The starting design was an antibody Fv that lay across a surface made mostly of loops and strands on its target, a PemK/MazF family toxin from a type II toxin-antitoxin system of Actinomycetes. All structures and outcomes described here were computed, not measured.

Target sequence: MSRGDGRSHAWLPRKKGEPGEPFLPKIGELYLVSTIIYGYDPAADRPAVVITVPSNPAARSPIQIVTRTSKYVPGVAHPADLSLKCDRDGVFSDLKSVEQQLWRPQNVEYIGTLPDPYLSDVLRRFS

Starting design: VH: EVQLLESGGGLVQPGGSLRLSCAASGFTVEDFYMSWVRQAPGKGLEWVSSIGQDPDDIYYADSVKGRFTISRDNSKNTLYLQMNSLRAEDTAVYYCARIPLVASRDKGDQTVWGQGTTVTVSS VL: QAVLTQPASLSASPGASASLTCTLRSGIDVDDSSIYWYQQKPGSPPQYLLRYDSDSYKQQGSGVPSRFSGSKDASANAGILLISGLQSEDEADYYCMILYSNRLVFGGGTKLTVL

Numbering is sequential along each chain; binder residues are marked VH or VL, and unmarked residues belong to the target. In CDR-H3, VH Val102 rested against Leu32, Val33, Ser34 and Asn107, while the backbones of VH Leu101 and VH Ala103 hydrogen-bonded to Ser34 and Asp45. VH Asp31 formed salt bridges with Arg14 and Arg104. The light chain held the target loop from Asp41 to Arg46, pairing VL Arg51 with Asp45 and both VL Asp32 and VL Asp53 with Arg46. This design was the first incumbent, the best so far against which a variant was judged.

The first variant combined VH D109N with VL Y57N. VH Asp109 had only grazed Gln106, whereas VL Tyr57 had lain against Leu32, Asp45, Pro47 and Lys85 and hydrogen-bonded to the Lys85 backbone. The pair was flagged as a possible no-op for predicted affinity and was not kept. VL Asn57 retained only the Leu32 contact, but the pose shifted, bringing VL Asp55 to Asp87 and VL Ser56 to Lys85. These new contacts may have offset the loss of the ring.

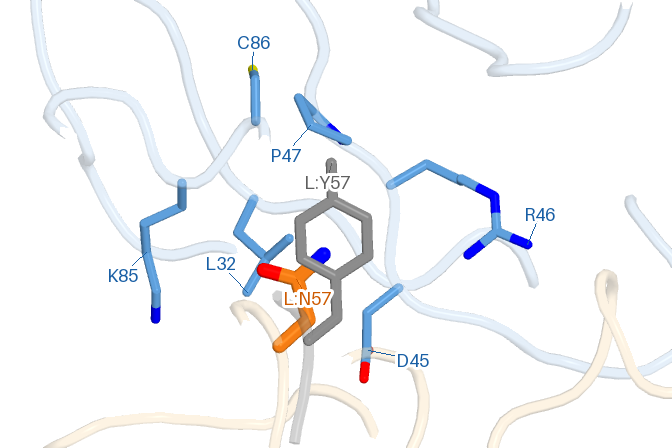
VL Y57N is shown with the old side chain in gray, the new one in orange, and target residues including Leu32, Asp45, Pro47 and Lys85 in blue. Each close-up shows one of several predicted models, with close polar atoms joined by dashes; the description keeps to bonds found in a majority of the models.

VH S104L replaced a CDR-H3 serine that had been in marginal contact with target Glu109. According to the prediction, this variant bound the target far worse than the incumbent. No reliable pose emerged, so there were no new contacts to read. A bulky, nonpolar side chain may have been a poor fit beside the glutamate.

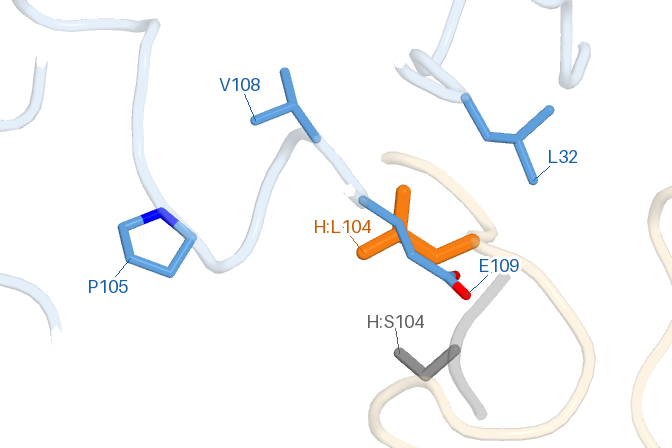
VH S104L is overlaid on the incumbent's pose, beside target Leu32, Pro105, Val108 and Glu109.

VH D109K reversed the charge of the CDR-H3 aspartate that had grazed Gln106. The result was predicted to be a better binder and became the incumbent. The lysine itself only brushed Pro105, but VH Ser104 gained a hydrogen bond to target Glu109, and VH Arg105 gained one to the Tyr110 backbone. The benefit therefore seemed indirect: a more positive CDR-H3 may have settled more readily against this acidic part of the target.

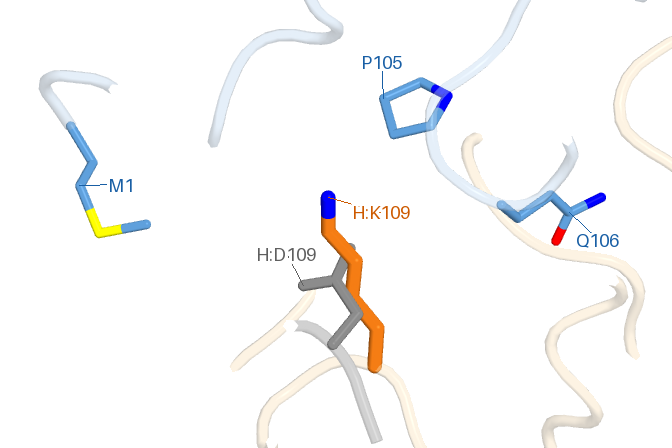
VH D109K is shown with target Met1, Pro105 and Gln106.

VH I58T and VH D106N were tried together. VH Ile58, in CDR-H2, had made no lasting contact with the target, and VH Asp106, in CDR-H3, had just reached target Glu109. When the pair was modeled, the complex was destabilized, and the incumbent stayed. The new residues touched no more than the old ones had. VH Lys109 moved against Pro105, but VH Arg105 lost its packing and salt bridge with Glu109 and its bond to Tyr110. VH Asp106 may have helped position the neighboring arginine, although neither substitution was tested alone.

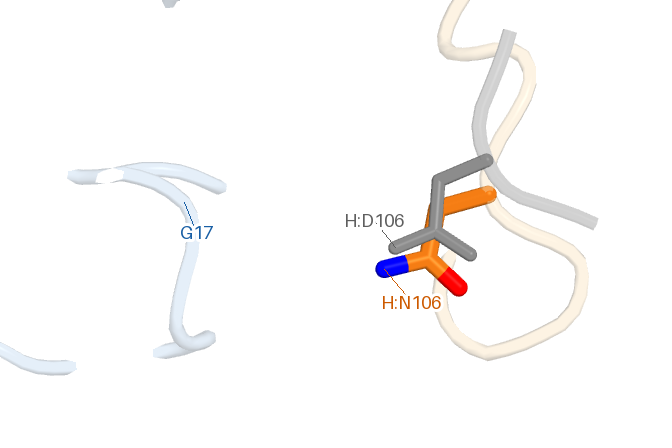
VH D106N is shown with target Gly17.

The next variant carried VL D31L and VL Y57E. VL Asp31, in CDR-L1, had bonded to Arg46 through its backbone, and VL Tyr57, in CDR-L2, had covered Leu32, Asp45, Pro47 and Lys85. The prediction flagged a possible large loss of affinity, and the variant could not be placed on the target with confidence. A glutamate beside Asp45 could have been repelled where the earlier, neutral asparagine was not, but the leucine might also have been responsible.

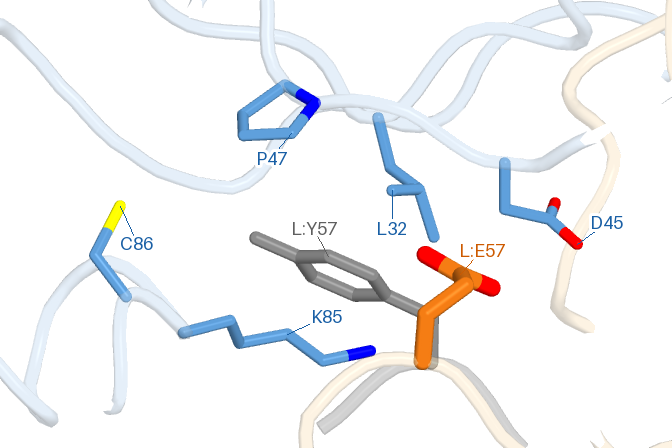
VL Y57E is overlaid on the incumbent's pose, among target Leu32, Asp45, Pro47, Lys85 and Cys86.

VH Y33K changed a CDR-H1 tyrosine that had no consistent contact with the target. According to the prediction, the variant bound far worse than the incumbent. Its pose was uncertain, and direct contacts did not explain the loss. The aromatic ring may have been supporting the binder's own loops.

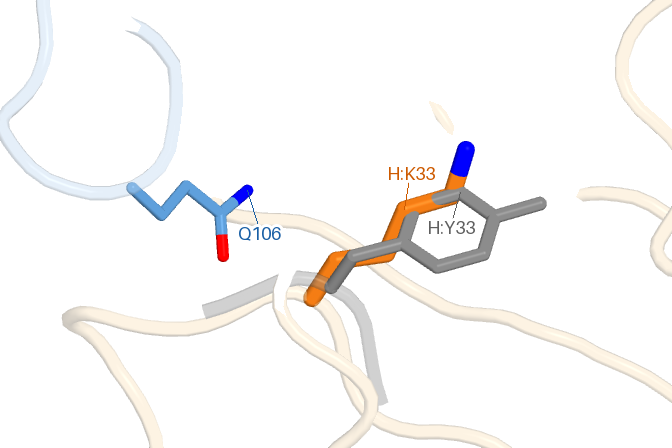
VH Y33K is overlaid on the incumbent's pose, with target Gln106.

VH A103D and VH S104N altered adjacent CDR-H3 residues. The alanine had hydrogen-bonded to Asp45 through its backbone, and the serine had bonded to target Glu109. This variant was predicted to be a much poorer binder than the incumbent and gave no dependable pose. An acid near Asp45 and a larger residue at VH 104 were both plausible causes, the latter in keeping with the leucine result.

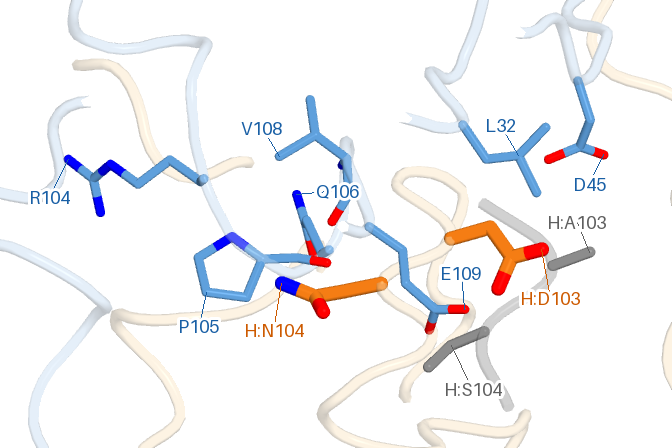
VH A103D and VH S104N are overlaid on the incumbent's pose, with target residues including Leu32, Asp45, Val108 and Glu109.

VH P100W was paired with VL Y57R. The CDR-H3 proline had made no steady contact, while the tyrosine still lay over Leu32, Asp45, Pro47 and Lys85. When the pair was modeled, the complex was greatly stabilized, and both substitutions joined VH D109K in the incumbent. VH Trp100 packed against Pro105 and Gln106. VL Arg57 kept the tyrosine's contacts and added a hydrogen bond to the Asp45 backbone and a salt bridge with Asp87, despite lying near the positive Arg46. Elsewhere, VH Asp31 and VH Phe32 reached Gly20, and VH Arg105 drew back from Glu109. The tryptophan probably buried additional surface, while the arginine's long chain could stand in for the ring and carry a charge to Asp87. Their separate shares remained unknown.

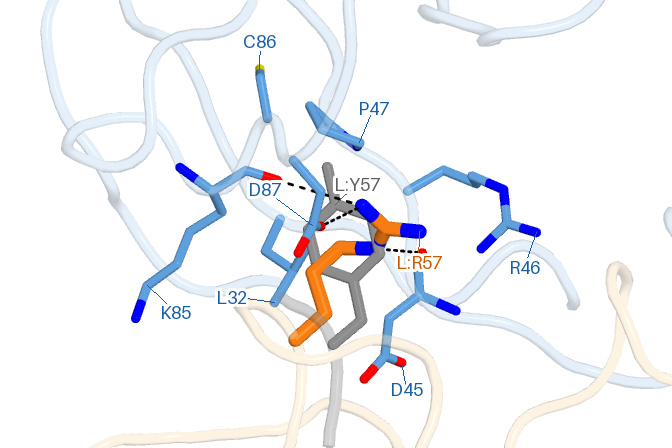
VL Y57R is shown with target residues including Leu32, Asp45, Arg46, Pro47, Lys85 and Asp87.

VH G26R added a side chain to a CDR-H1 glycine that had formed a backbone-to-backbone hydrogen bond with Glu18. It was flagged as a possible no-op for predicted affinity and was not kept. The arginine made the same bond, which suggested that the main chain did the work here.

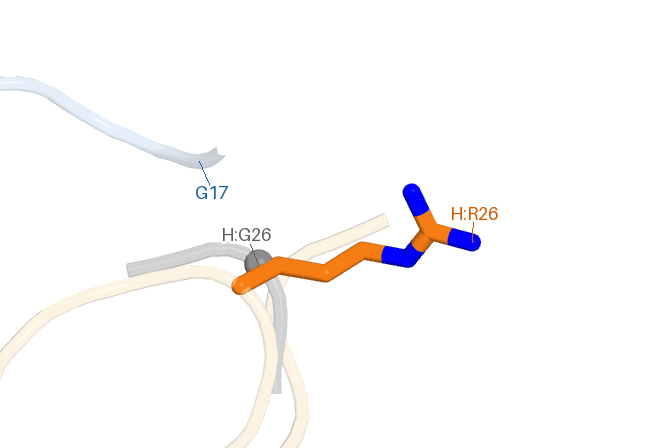
VH G26R is shown with target Gly17.

VL S33R replaced a CDR-L1 serine that had lightly touched Pro42, Ala43 and Ala44. According to the prediction, this variant bound far worse than the incumbent. The arginine formed a salt bridge with Asp41, and some packing was gained elsewhere. However, VL Ile28 left Pro42, VL Asp31 lost its bond to Arg46, and VH Val102 left Val33. Making room for the long side chain seemed to cost more than the ion pair returned.

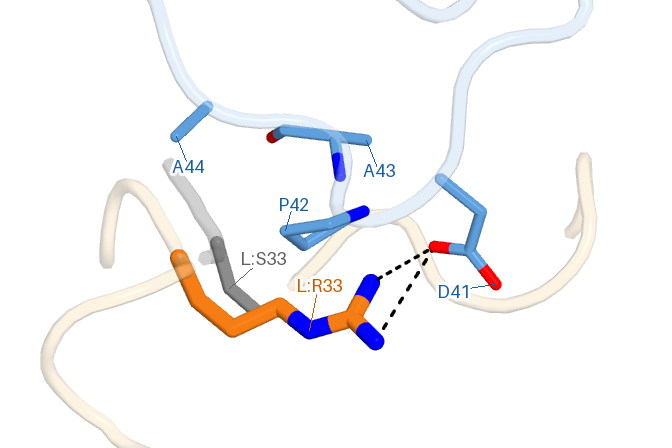
VL S33R is shown with target Asp41, Pro42, Ala43 and Ala44.

VH V102I enlarged the CDR-H3 valine that had nestled among Leu32, Val33, Asn107 and Val108 and shared a backbone hydrogen bond with Gln106. Its predicted binding was on par with the incumbent, which stayed. The isoleucine preserved those contacts and also reached Ser34 and Asp45. The site apparently had room for an extra carbon but gained little from it.

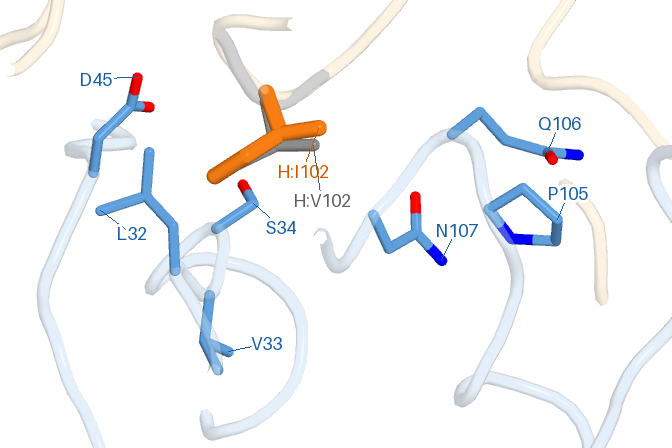
VH V102I is shown with target residues including Leu32, Val33, Ser34, Asp45 and Asn107.

VH D31F and VH S104R came together. The CDR-H1 aspartate had touched Gly20, paired with Arg104 and bonded to Gln106 through its backbone; the serine had bonded to target Glu109. When the variant was modeled, the complex was severely destabilized, and no trustworthy pose remained. Phenylalanine could not have kept the salt bridge. Arginine might have complemented Glu109 in charge, but it was larger than serine, like the other replacements at VH 104. Either change could have caused the loss.

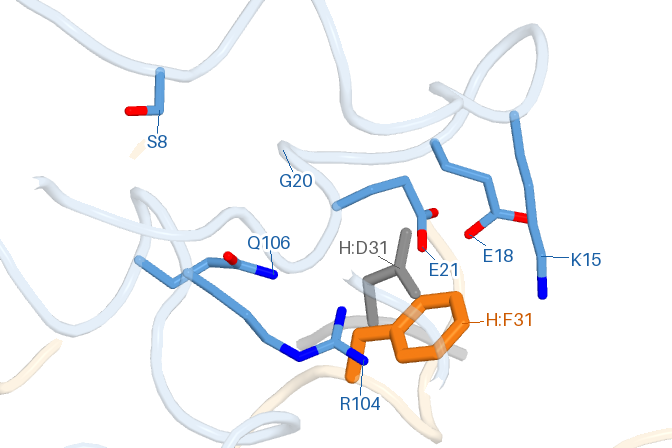
VH D31F is shown with target residues including Glu18, Gly20, Arg104 and Gln106.

VH Q53E and VL D53N changed CDR-H2 and CDR-L2. The glutamine had leaned on Arg104 and hydrogen-bonded to Asn107. The aspartate had lain against Asp45, bonded to its backbone and formed a salt bridge with Arg46. The prediction flagged a possible large loss of affinity, with the pose unresolved. Both substitutions nearly preserved shape, so charge or hydrogen bonding was the likelier cause: one removed an amide donor, and the other an ion pair.

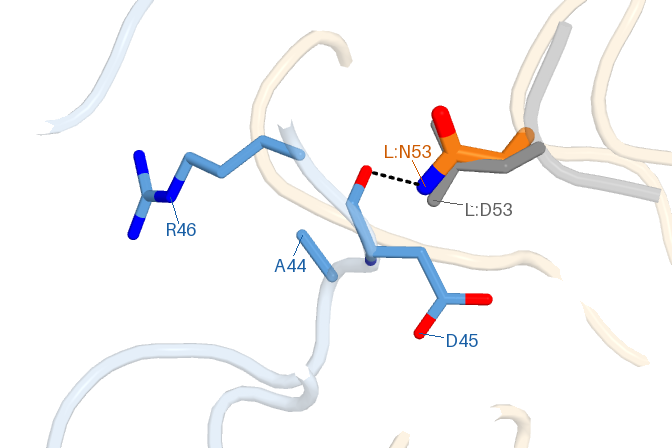
VL D53N is shown with target Ala44, Asp45 and Arg46.

VH R105E reversed the charge of a CDR-H3 arginine that by then only skimmed Lys85, Glu109 and Tyr110. According to the prediction, the variant bound worse than the incumbent. The glutamate formed a salt bridge with Lys85, and some new packing appeared elsewhere, but the backbone bonds from VH Leu101 to Ser34 and from VL Asp31 to Arg46 were lost. An acid near target Glu109 may have unsettled the fit.

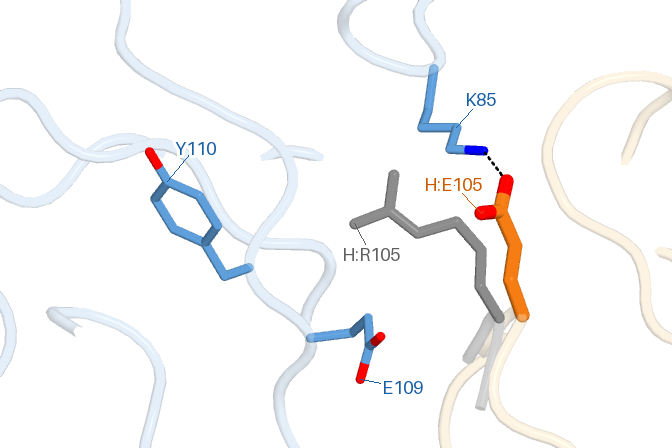
VH R105E is shown with target Lys85, Glu109 and Tyr110.

VH W100P and VH K109D restored the starting heavy chain while retaining VL Arg57. The tryptophan had rested on Pro105 and Gln106, and the lysine had made glancing contact with Glu18 and Glu109. The variant was predicted to be a much poorer binder than the incumbent. The proline made no lasting contact, and the aspartate only grazed Gln106. The CDR-H1 contacts with Gly20 disappeared, as did a backbone bond between VH Leu101 and Gln106. This suggested that the two VH substitutions together helped seat the heavy chain, and that VL Y57R alone did not account for the gains.

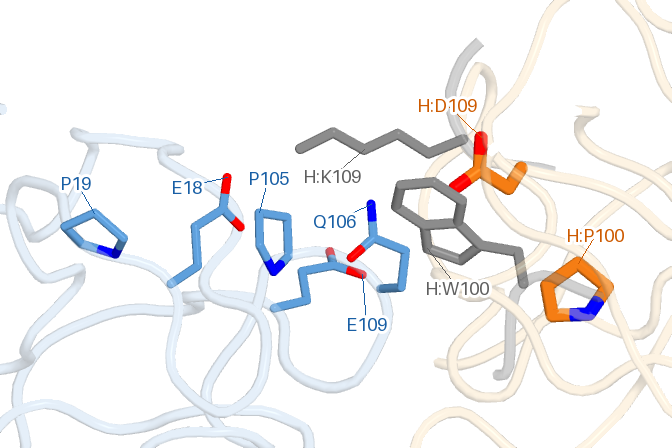
VH W100P and VH K109D are shown with target Glu18, Pro19, Pro105, Gln106 and Glu109.

VL S34F replaced a CDR-L1 serine that had hydrogen-bonded to the backbones of Ala43 and Asp45. When it was modeled, the complex was strongly destabilized relative to the incumbent. The phenylalanine kept the main-chain bond to Ala43 and pressed against Ala44 and Asp45, but lost the bond to Asp45. The pose shifted, separating VL Arg57 from Asp87 and VH Val102 from Val33. The ring was probably too large for so close an approach.

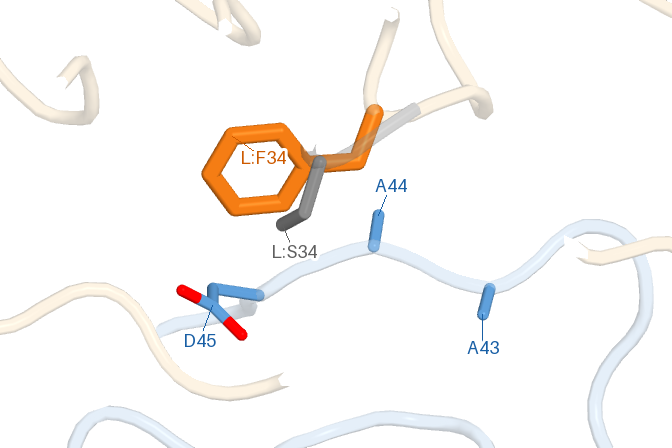
VL S34F is shown with target Ala43, Ala44 and Asp45.

The best design overall carried VH P100W, VH D109K and VL Y57R. It was predicted to bind far better than the starting design, and its interface was modeled with confidence.

Final design: VH: EVQLLESGGGLVQPGGSLRLSCAASGFTVEDFYMSWVRQAPGKGLEWVSSIGQDPDDIYYADSVKGRFTISRDNSKNTLYLQMNSLRAEDTAVYYCARIWLVASRDKGKQTVWGQGTTVTVSS VL: QAVLTQPASLSASPGASASLTCTLRSGIDVDDSSIYWYQQKPGSPPQYLLRYDSDSRKQQGSGVPSRFSGSKDASANAGILLISGLQSEDEADYYCMILYSNRLVFGGGTKLTVL

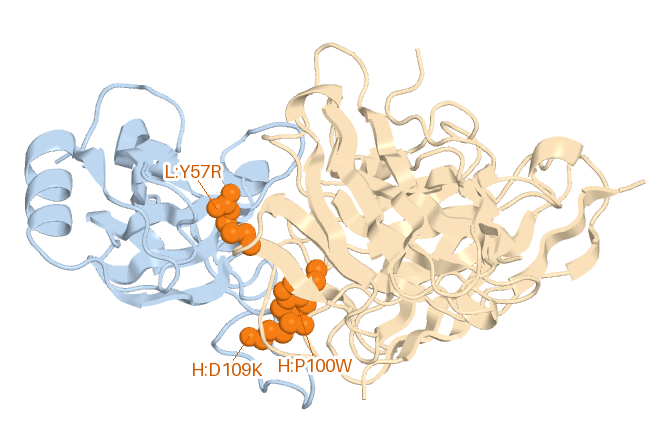
The whole final complex is shown with the target in pale blue, the binder in pale orange, and the side chains that differ from the start as orange spheres.

On the heavy-chain side, the predictions favored a CDR-H3 that combined hydrophobic packing with backbone hydrogen bonds. Valine or isoleucine suited VH 102 against Leu32 and Val33, and a small serine suited VH 104 beside target Glu109. Lysine was preferred to aspartate at VH 109, and arginine to glutamate at VH 105. Tryptophan at VH 100, over Pro105 and Gln106, was favored jointly with arginine at VL 57, reaching Asp87. On the light-chain side, the predictions favored small serines at VL 33 and VL 34, close against the loop from Asp41 to Arg46.

The predictions also supported keeping VH Tyr33, despite its lack of steady contact. VH Asp31 and VH Gln53 at Arg104, VH Ala103 at Asp45 and VL Asp53 at Arg46 seemed worth preserving too, although that evidence came only from paired substitutions. The changes to avoid were added bulk at VH 104, VL 33 or VL 34, new acids near target Glu109 and probably Asp45, and salt bridges gained at the expense of existing backbone hydrogen bonds.